The target was an LppP/LprE family lipoprotein from an unclassified Curtobacterium. Its modelled binding site was a patch of strands bearing valine, leucine and aromatic side chains, bordered by loops with a mix of polar, charged and hydrophobic residues.

Target sequence: MPAPSGLPEARWDASHATTTIFDPCAALSSVVVPIEGATASSPYAILLFHDGRYLGTATKEQYGFFPQTSRTSDATIAVTYTYPRAGETDAAASGRSEATFTWDASAGRVVMRGDVPPQG

The binder was a nanobody of 122 residues, starting from: QVQLQESGGGLVQPGGSLRLSCSASGSISSAIALGWYRQALGKQRELVANIFPNGRESYIDSVKGRFTISRDNAKNMVYLQMNSLKPEDTAVYFCNAIGLSLSKSEPAEEYWGQGTQVTVSS

In silico complex, binder last:
């Protein structure tokens, strides 16, 4: 019997989560979680919260490089992603994608605007 | 796969105190967030307090200065100390944990206890 096909074990590192813009009273908040032993290109998860209640990840795919997050309003968080352009090393990565995530109270869900990193 | 069990609820007079406990069936040291929520009759469940792995605590305005969340990772316990209780604090209180997953598409999962009733009599 062949061994089960599996991805290398990746453990999310809660102890190094970035919680600086979490506000339990805000319409939208985020927490950024790295992988244990992360390198620059290791994926980061952006967890979203509405009134303190966990909603899920900001995006279906988790992207490499630490995403810069900032609160622009009670309901909106801006994210700047970094990615290597063609021919760049991880250390020299200069690509940037800008997105916003907004709690849409009438729809009862988060709406994304802008771009995520291009498919690598 | 974490199971949560609350205890410590009961009937208390206004101005009184209660300490809620939440026992976890597994390690909580890796949880993204641990929290207490409450649901009053006829109302939606609301966050009361969260505690993060770095020790940062967050509270809703109506309980600041009166309630304190804490954790004991060695015992897999989460606590809510509730002082200066008011009739408005009457609710079922739920323990909540956001645990990590190994799945790339769902890095976290949410777990809930069954709840414990707190009644503050007028």

Each candidate made one or more swaps in the parent, the best design up to that point. All structures and outcomes here are computed predictions, with no binding measurements behind them. Residues are numbered sequentially along each chain, not by an antibody scheme.

## Candidate 1: Ile98Asp and Leu102Glu

Both swaps put acids into the binder's CDR3 loop, where Ile98 rested against the target's Phe49 and Tyr54, and Leu102 against its Arg11. The pair was predicted to be severely damaging, and no reliable pose emerged. Burying a charge against aromatic rings was a likely cause, though neither swap was tested alone.

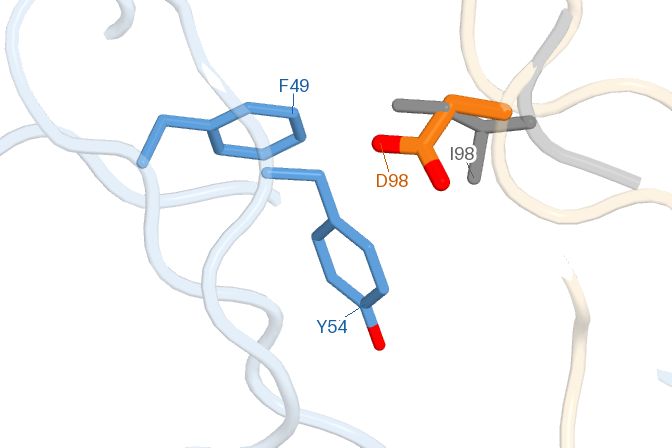
Ile98Asp overlaid on the parent's pose, with the old side chain gray, the new one orange, and the target's Phe49 and Tyr54 blue. Each close-up shows one of several predicted models, with close polar atoms joined by dashes; some don't hold up in repeat predictions, and the text doesn't count them.

## Candidate 2: Lys104Pro and Ala108Ser

In CDR3, Lys104 had no stable target contact, while Ala108 lay against the target's Tyr54. These swaps were predicted to be harmless, but without a gain the parent stayed. Ser108 hydrogen-bonded to Tyr54 and reached the target's Met1, perhaps offsetting the contacts that binder Pro107 lost with target Trp12 and Ala45.

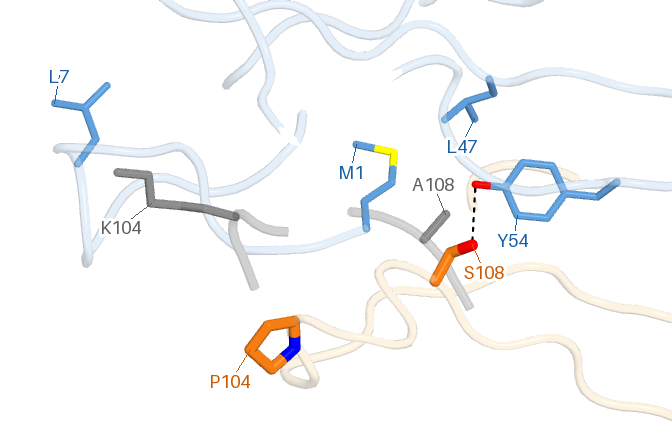
Ala108Ser and Lys104Pro with the target's Met1, Leu7, Leu47 and Tyr54.

## Candidate 3: Ser58Pro and Leu102Asp

Ser58 in CDR2 touched the target's Phe22 and Pro24, and Leu102 leaned on its Arg11. The modelled interface held level. Pro58 kept both contacts, while Asp102 found no lasting partner, suggesting that the leucine had contributed little.

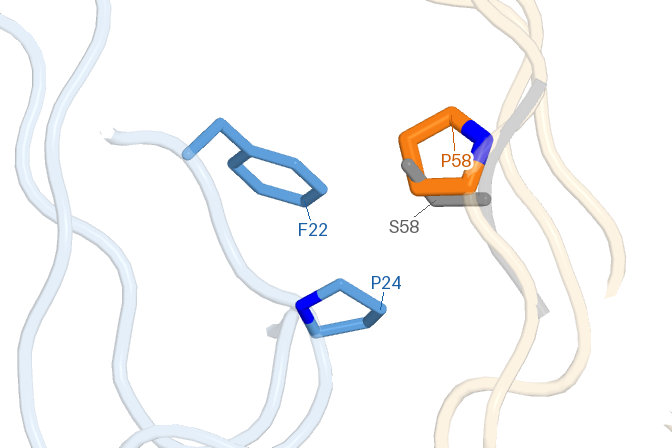
Ser58Pro beside the target's Phe22 and Pro24.

## Candidate 4: Ile98Trp, Lys104Pro and Glu110Ala

These CDR3 swaps replaced Ile98 on the target's aromatic pair, the unengaged Lys104, and Glu110, which formed a salt bridge with target Arg53 and touched Tyr54. The result was a far poorer predicted binder that could not be placed with confidence. Pro104 had been tolerated earlier, so suspicion fell on tryptophan's bulk or the loss of the glutamate.

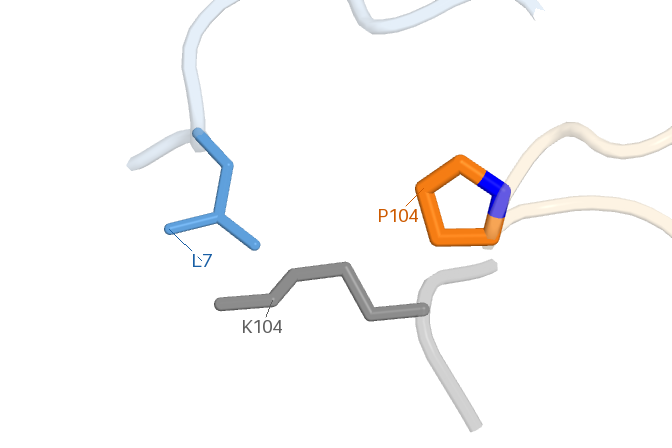
Lys104Pro overlaid on the parent's pose, with the target's Leu7.

## Candidate 5: Glu110Gln

This swap removed the charge from Glu110, the partner of the target's Arg53 and Tyr54, while preserving its shape. It was predicted to be tolerated, with no advantage. Gln110 lost the salt bridge but stayed against Tyr54, and binder Leu100 picked up target Val33. The charge pair appeared dispensable.

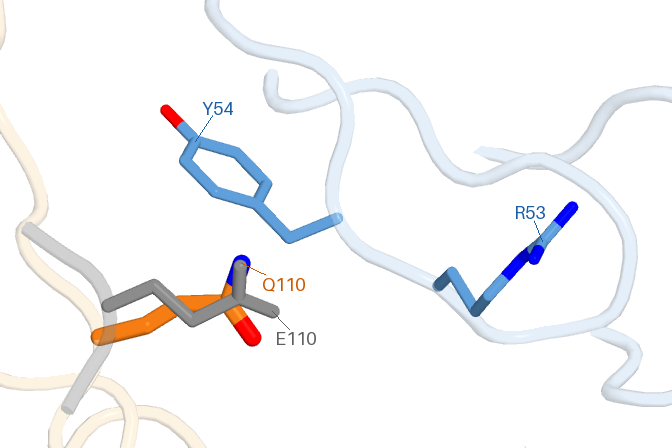
Glu110Gln with the target's Arg53 and Tyr54.

## Candidate 6: Ala108Asn

The small Ala108, set against the target's Tyr54, became a larger, polar asparagine. The modelled interface deteriorated, leaving no dependable pose. Since serine had been accepted here, limited room seemed a better explanation than polarity alone.

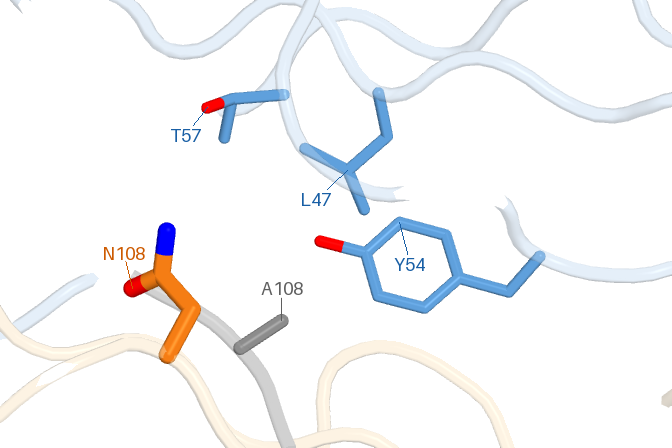
Ala108Asn among the target's Leu47, Tyr54 and Thr57.

## Candidate 7: Ile32Asp and Arg56Pro

Ile32 in CDR1 nestled among the target's Ala14, Val33 and Leu47, while Arg56 in CDR2 hydrogen-bonded to the target backbone at Thr19 and Phe22. Replacing both was predicted to be very harmful, and the pose became uncertain. Either could have been responsible: aspartate brings charge to a greasy patch, and proline cannot donate hydrogen bonds.

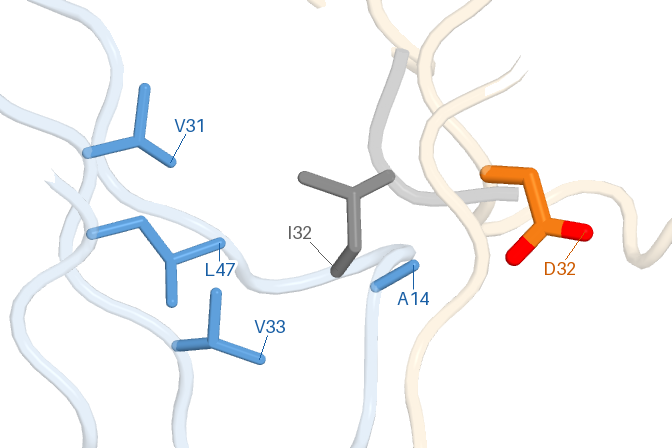
Ile32Asp overlaid on the parent's pose, with the target's Ala14, Val31, Val33 and Leu47.

## Candidate 8: Ala31Thr and Ala108Tyr

Ala31 in CDR1 only grazed the target's Ala14, and Ala108 sat on its Tyr54. Enlarging both gave a poorer predicted binder with no trustworthy pose. Crowding at position 108 would fit the asparagine result, although Thr31 could have contributed.

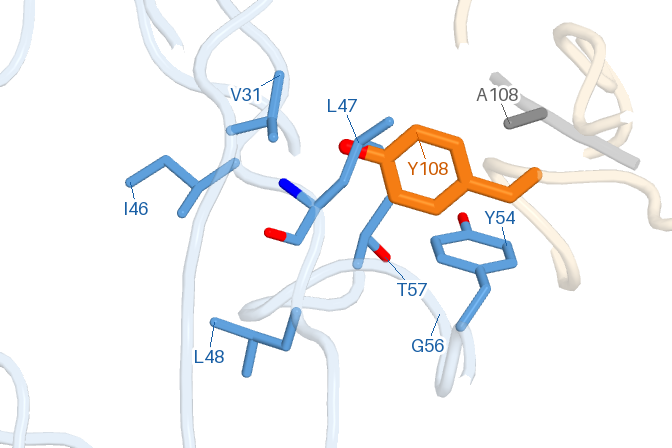
Ala108Tyr overlaid on the parent's pose, with target residues including Leu47, Tyr54 and Thr57.

## Candidate 9: Ala31Ser and Leu100Trp

Ala31 brushed the target's Ala14, while Leu100 in CDR3 lay against both that residue and Trp12. The swaps were predicted to be tolerated, and the starting design remained the parent. Ser31 kept its light touch, but Trp100 gave up the leucine's contacts and merely skimmed target Met1. That packing was apparently not essential in this parent.

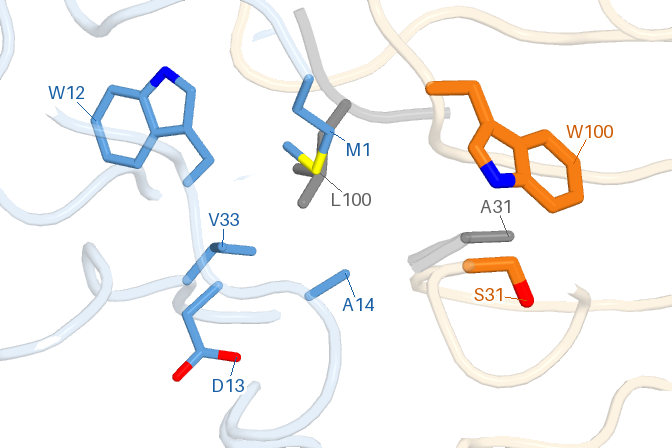
Leu100Trp and Ala31Ser with target residues including Met1, Trp12 and Ala14.

## Candidate 10: Leu102Arg

Leu102, which leaned on the target's Arg11, became an arginine itself. The modelled interface improved greatly, and this candidate became the parent.

Despite the like charge nearby, Arg102 formed a salt bridge with target Glu9, touched Met1 and made a backbone-to-backbone hydrogen bond with Ala10. Binder Ser103 gained a backbone hydrogen bond to target Trp12, while binder Ile32 and Leu100 reached target Val31 and Val33, respectively. The long, positive side chain probably helped seat CDR3 along this target loop.

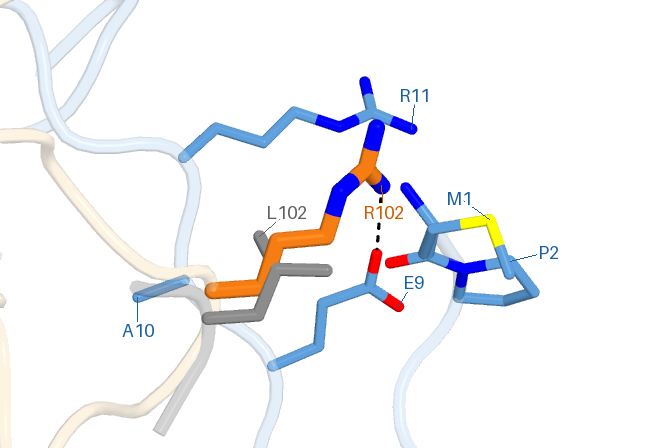
Leu102Arg with target residues including Met1, Glu9, Ala10 and Arg11.

## Candidate 11: Leu100Met and Ala108Tyr

In the new parent, Leu100 touched the target's Trp12, Ala14 and Val33, and Ala108 its Leu47 and Tyr54. The combination was predicted to be highly damaging. Tyr108 spread onto Trp12 and Val33, while Met100 was left with only target Met1. The backbone hydrogen bonds of binder Arg102 and Ser103 vanished, so the tyrosine may have won its contacts by displacing the rest of the loop.

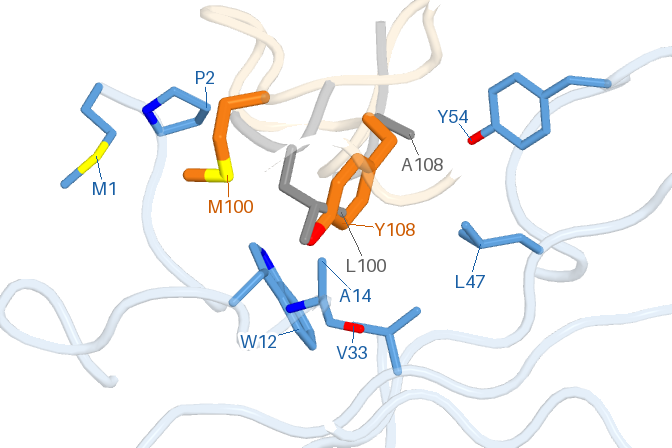
Ala108Tyr and Leu100Met with target residues including Met1, Trp12, Val33 and Tyr54.

## Candidate 12: Ile32Met, Phe52Trp and Ser103Glu

Ile32 sat on the target's hydrophobic strands, Phe52 in CDR2 met its Thr19, Phe22 and Val31, and Ser103 bonded to its Trp12. This was a much poorer predicted binder. Trp52 added target Phe49, but Met32 lost Val31, Glu103 disengaged, and binder Arg102 lost its bond to Ala10. A loosened CDR3 may have outweighed the extra packing, though no single swap could be blamed.

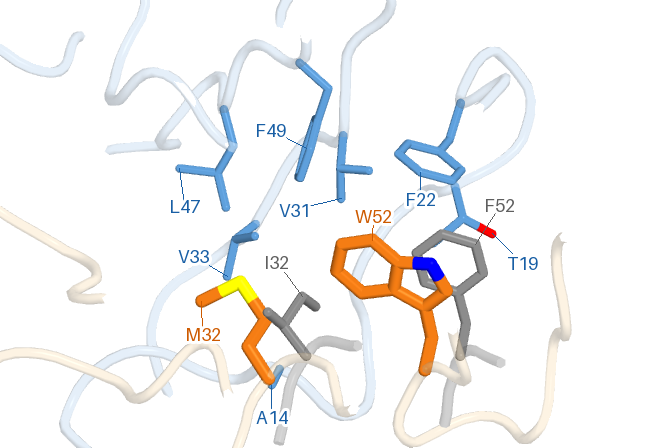
Ile32Met and Phe52Trp with target residues including Phe22, Val31, Val33 and Phe49.

## Candidate 13: Asn50Lys, Ile98Val and Ser105Lys

Asn50 in CDR2 lightly touched the target's Phe22, Ile98 spanned its Phe49 and Tyr54, and Ser105 in CDR3 skimmed its Lys60 and Gln62. The modelled interface deteriorated sharply.

Lys50 settled against Phe22 and bonded to the backbone of target Gly52. However, Val98 no longer reached Phe49, Lys105 had no stable partner, and binder Arg102 again lost its backbone bond. Thinner packing at position 98 and repulsion from Lys60 were both plausible causes.

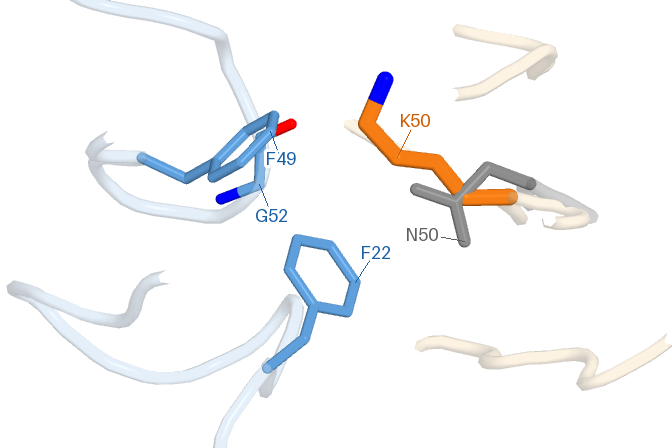
Asn50Lys with the target's Phe22, Phe49 and Gly52.

## Candidate 14: Pro53Ser and Ile98Leu

Pro53 in CDR2 rested on the target's Ala14, and Ile98 on its Phe49 and Tyr54. Together the swaps were predicted to be advantageous, and both were carried forward.

Each new residue kept its predecessor's partners. Binder Asn54 and Ser105 gained hydrogen bonds to target Thr19 and Gln62, respectively, although some valine packing and Arg102's backbone bond were lost. A more flexible CDR2 or a better-fitting leucine might have helped, but these mixed changes offered no clear explanation.

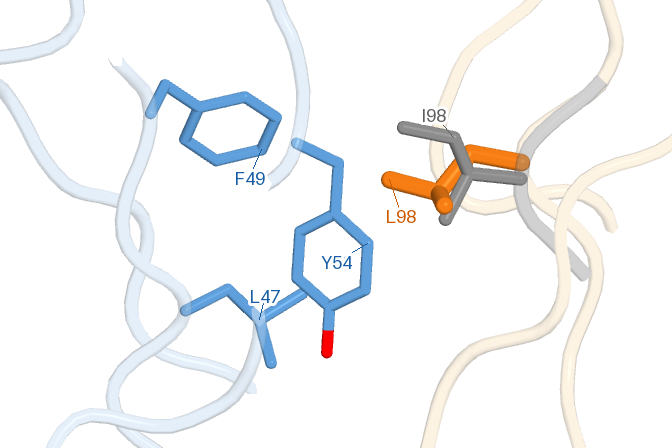
Ile98Leu with the target's Leu47, Phe49 and Tyr54.

## Candidate 15: Ile32Leu, Ser58Asn and Ser101Leu

Ile32 now touched the target's Ala14 and Leu47, Ser58 lay on its Phe22 and Pro24, and Ser101 in CDR3 grazed its Trp12. The trio was predicted to be helpful and gave the next parent.

Leu32 traded Leu47 for target Val31 and Val33, Asn58 kept the serine's partners, and Leu101 stayed peripheral. Binder Ser53, Arg56 and Arg102 gained bonds to the target backbone at Ala14, Thr20 and Ala10, respectively, while Ser105 lost its bond. Repacking around position 32 may have settled the loops, but the credit belonged to the set.

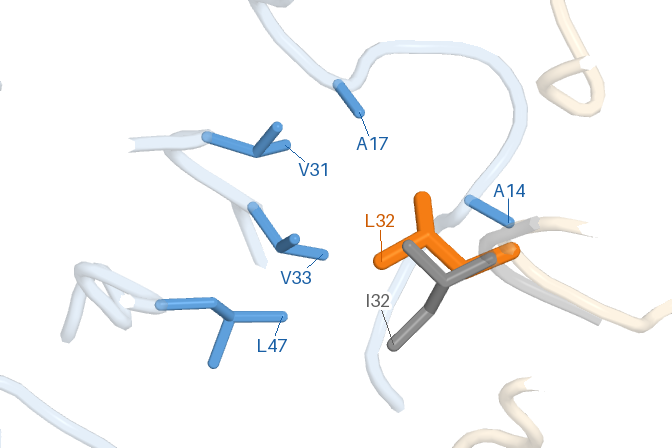
Ile32Leu among the target's Ala14, Ala17, Val31, Val33 and Leu47.

## Candidate 16: Leu101Thr and Ser105Tyr

Both residues made only glancing contacts, Leu101 with the target's Ala10 and Trp12, and Ser105 with its Thr57, Lys60 and Gln62. Predicted binding was about unchanged, so the parent was kept. Thr101 remained marginal, Tyr105 leaned on Lys60, and binder Arg102 regained contact with target Glu9. These edge positions seemed to allow some variety.

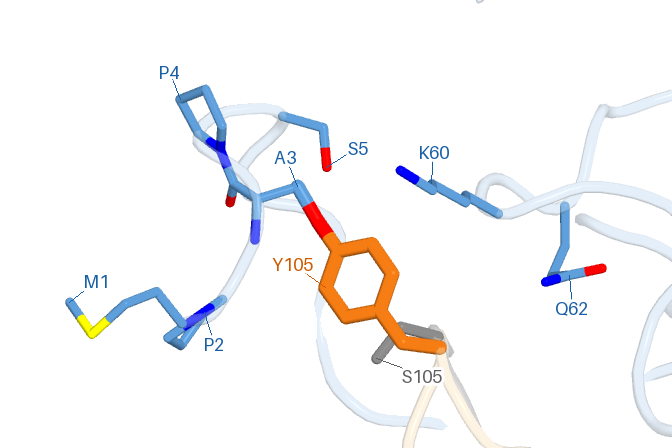
Ser105Tyr with the target's Lys60, Gln62 and N-terminal residues.

## Candidate 17: Ser30Ile and Glu110Pro

Ser30 in CDR1 scarcely reached the target's Ala14, while Glu110 engaged its Arg53 and Tyr54. The swaps were predicted to be harmful. Pro110 lost both partners and the pose shifted, pairing binder Arg102 with target Asp13 but costing contacts at binder positions 32, 53 and 100. Because glutamine had been tolerated, proline's backbone constraint or the lost Tyr54 packing seemed likelier causes than charge, though Ile30 may have played a part.

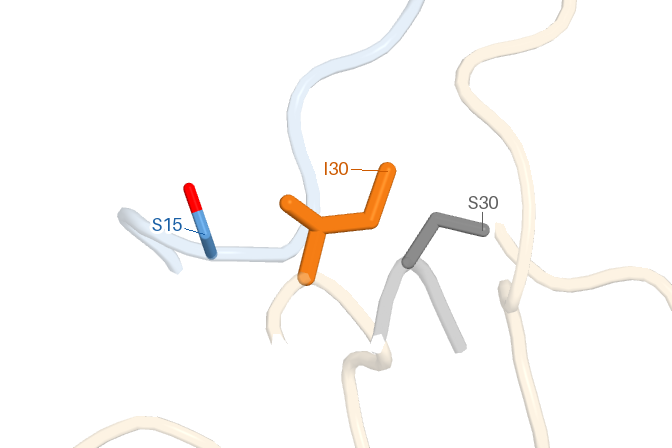
Ser30Ile beside the target's Ser15.

## The resulting design

Candidate 15 was the best overall, and a far better predicted binder than the start. It carried Ile32Leu, Pro53Ser, Ser58Asn, Ile98Leu, Ser101Leu and Leu102Arg, and its interface was modelled with confidence.

Final sequence: QVQLQESGGGLVQPGGSLRLSCSASGSISSALALGWYRQALGKQRELVANIFSNGRENYIDSVKGRFTISRDNAKNMVYLQMNSLKPEDTAVYFCNALGLLRSKSEPAEEYWGQGTQVTVSS

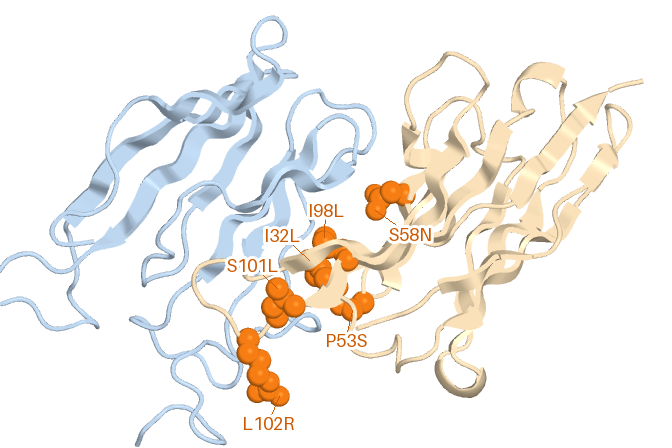
The final complex, with the target pale blue, the binder pale orange, and side chains that differ from the start as orange spheres.

## What this target wants

The predictions favored medium-sized aliphatic side chains over the target's strands: leucine or isoleucine at binder position 32, near target Val31 and Val33, and at position 98, against Phe49 and Tyr54. Binder position 108 suited a small alanine or serine, and position 110 a glutamate or glutamine lying against Tyr54.

Along the target's loops, the models favored hydrogen bonds involving the backbone, made by binder Ser53, Arg56, Arg102 and Ser103, alongside packing from Phe52 and Pro107. Arginine at 102 was the only swap shown to improve predicted binding on its own. Its salt bridge to target Glu9 was absent from the final model, so its value may lie in seating the loop.

The changes to avoid, mostly judged from combined swaps, were acids at binder positions 32 and 98, tryptophan or valine at 98, residues larger than serine at 108, and proline at 56 or 110. Extra contacts from bigger side chains did not pay in these predictions when CDR3 lost part of its hold on the target.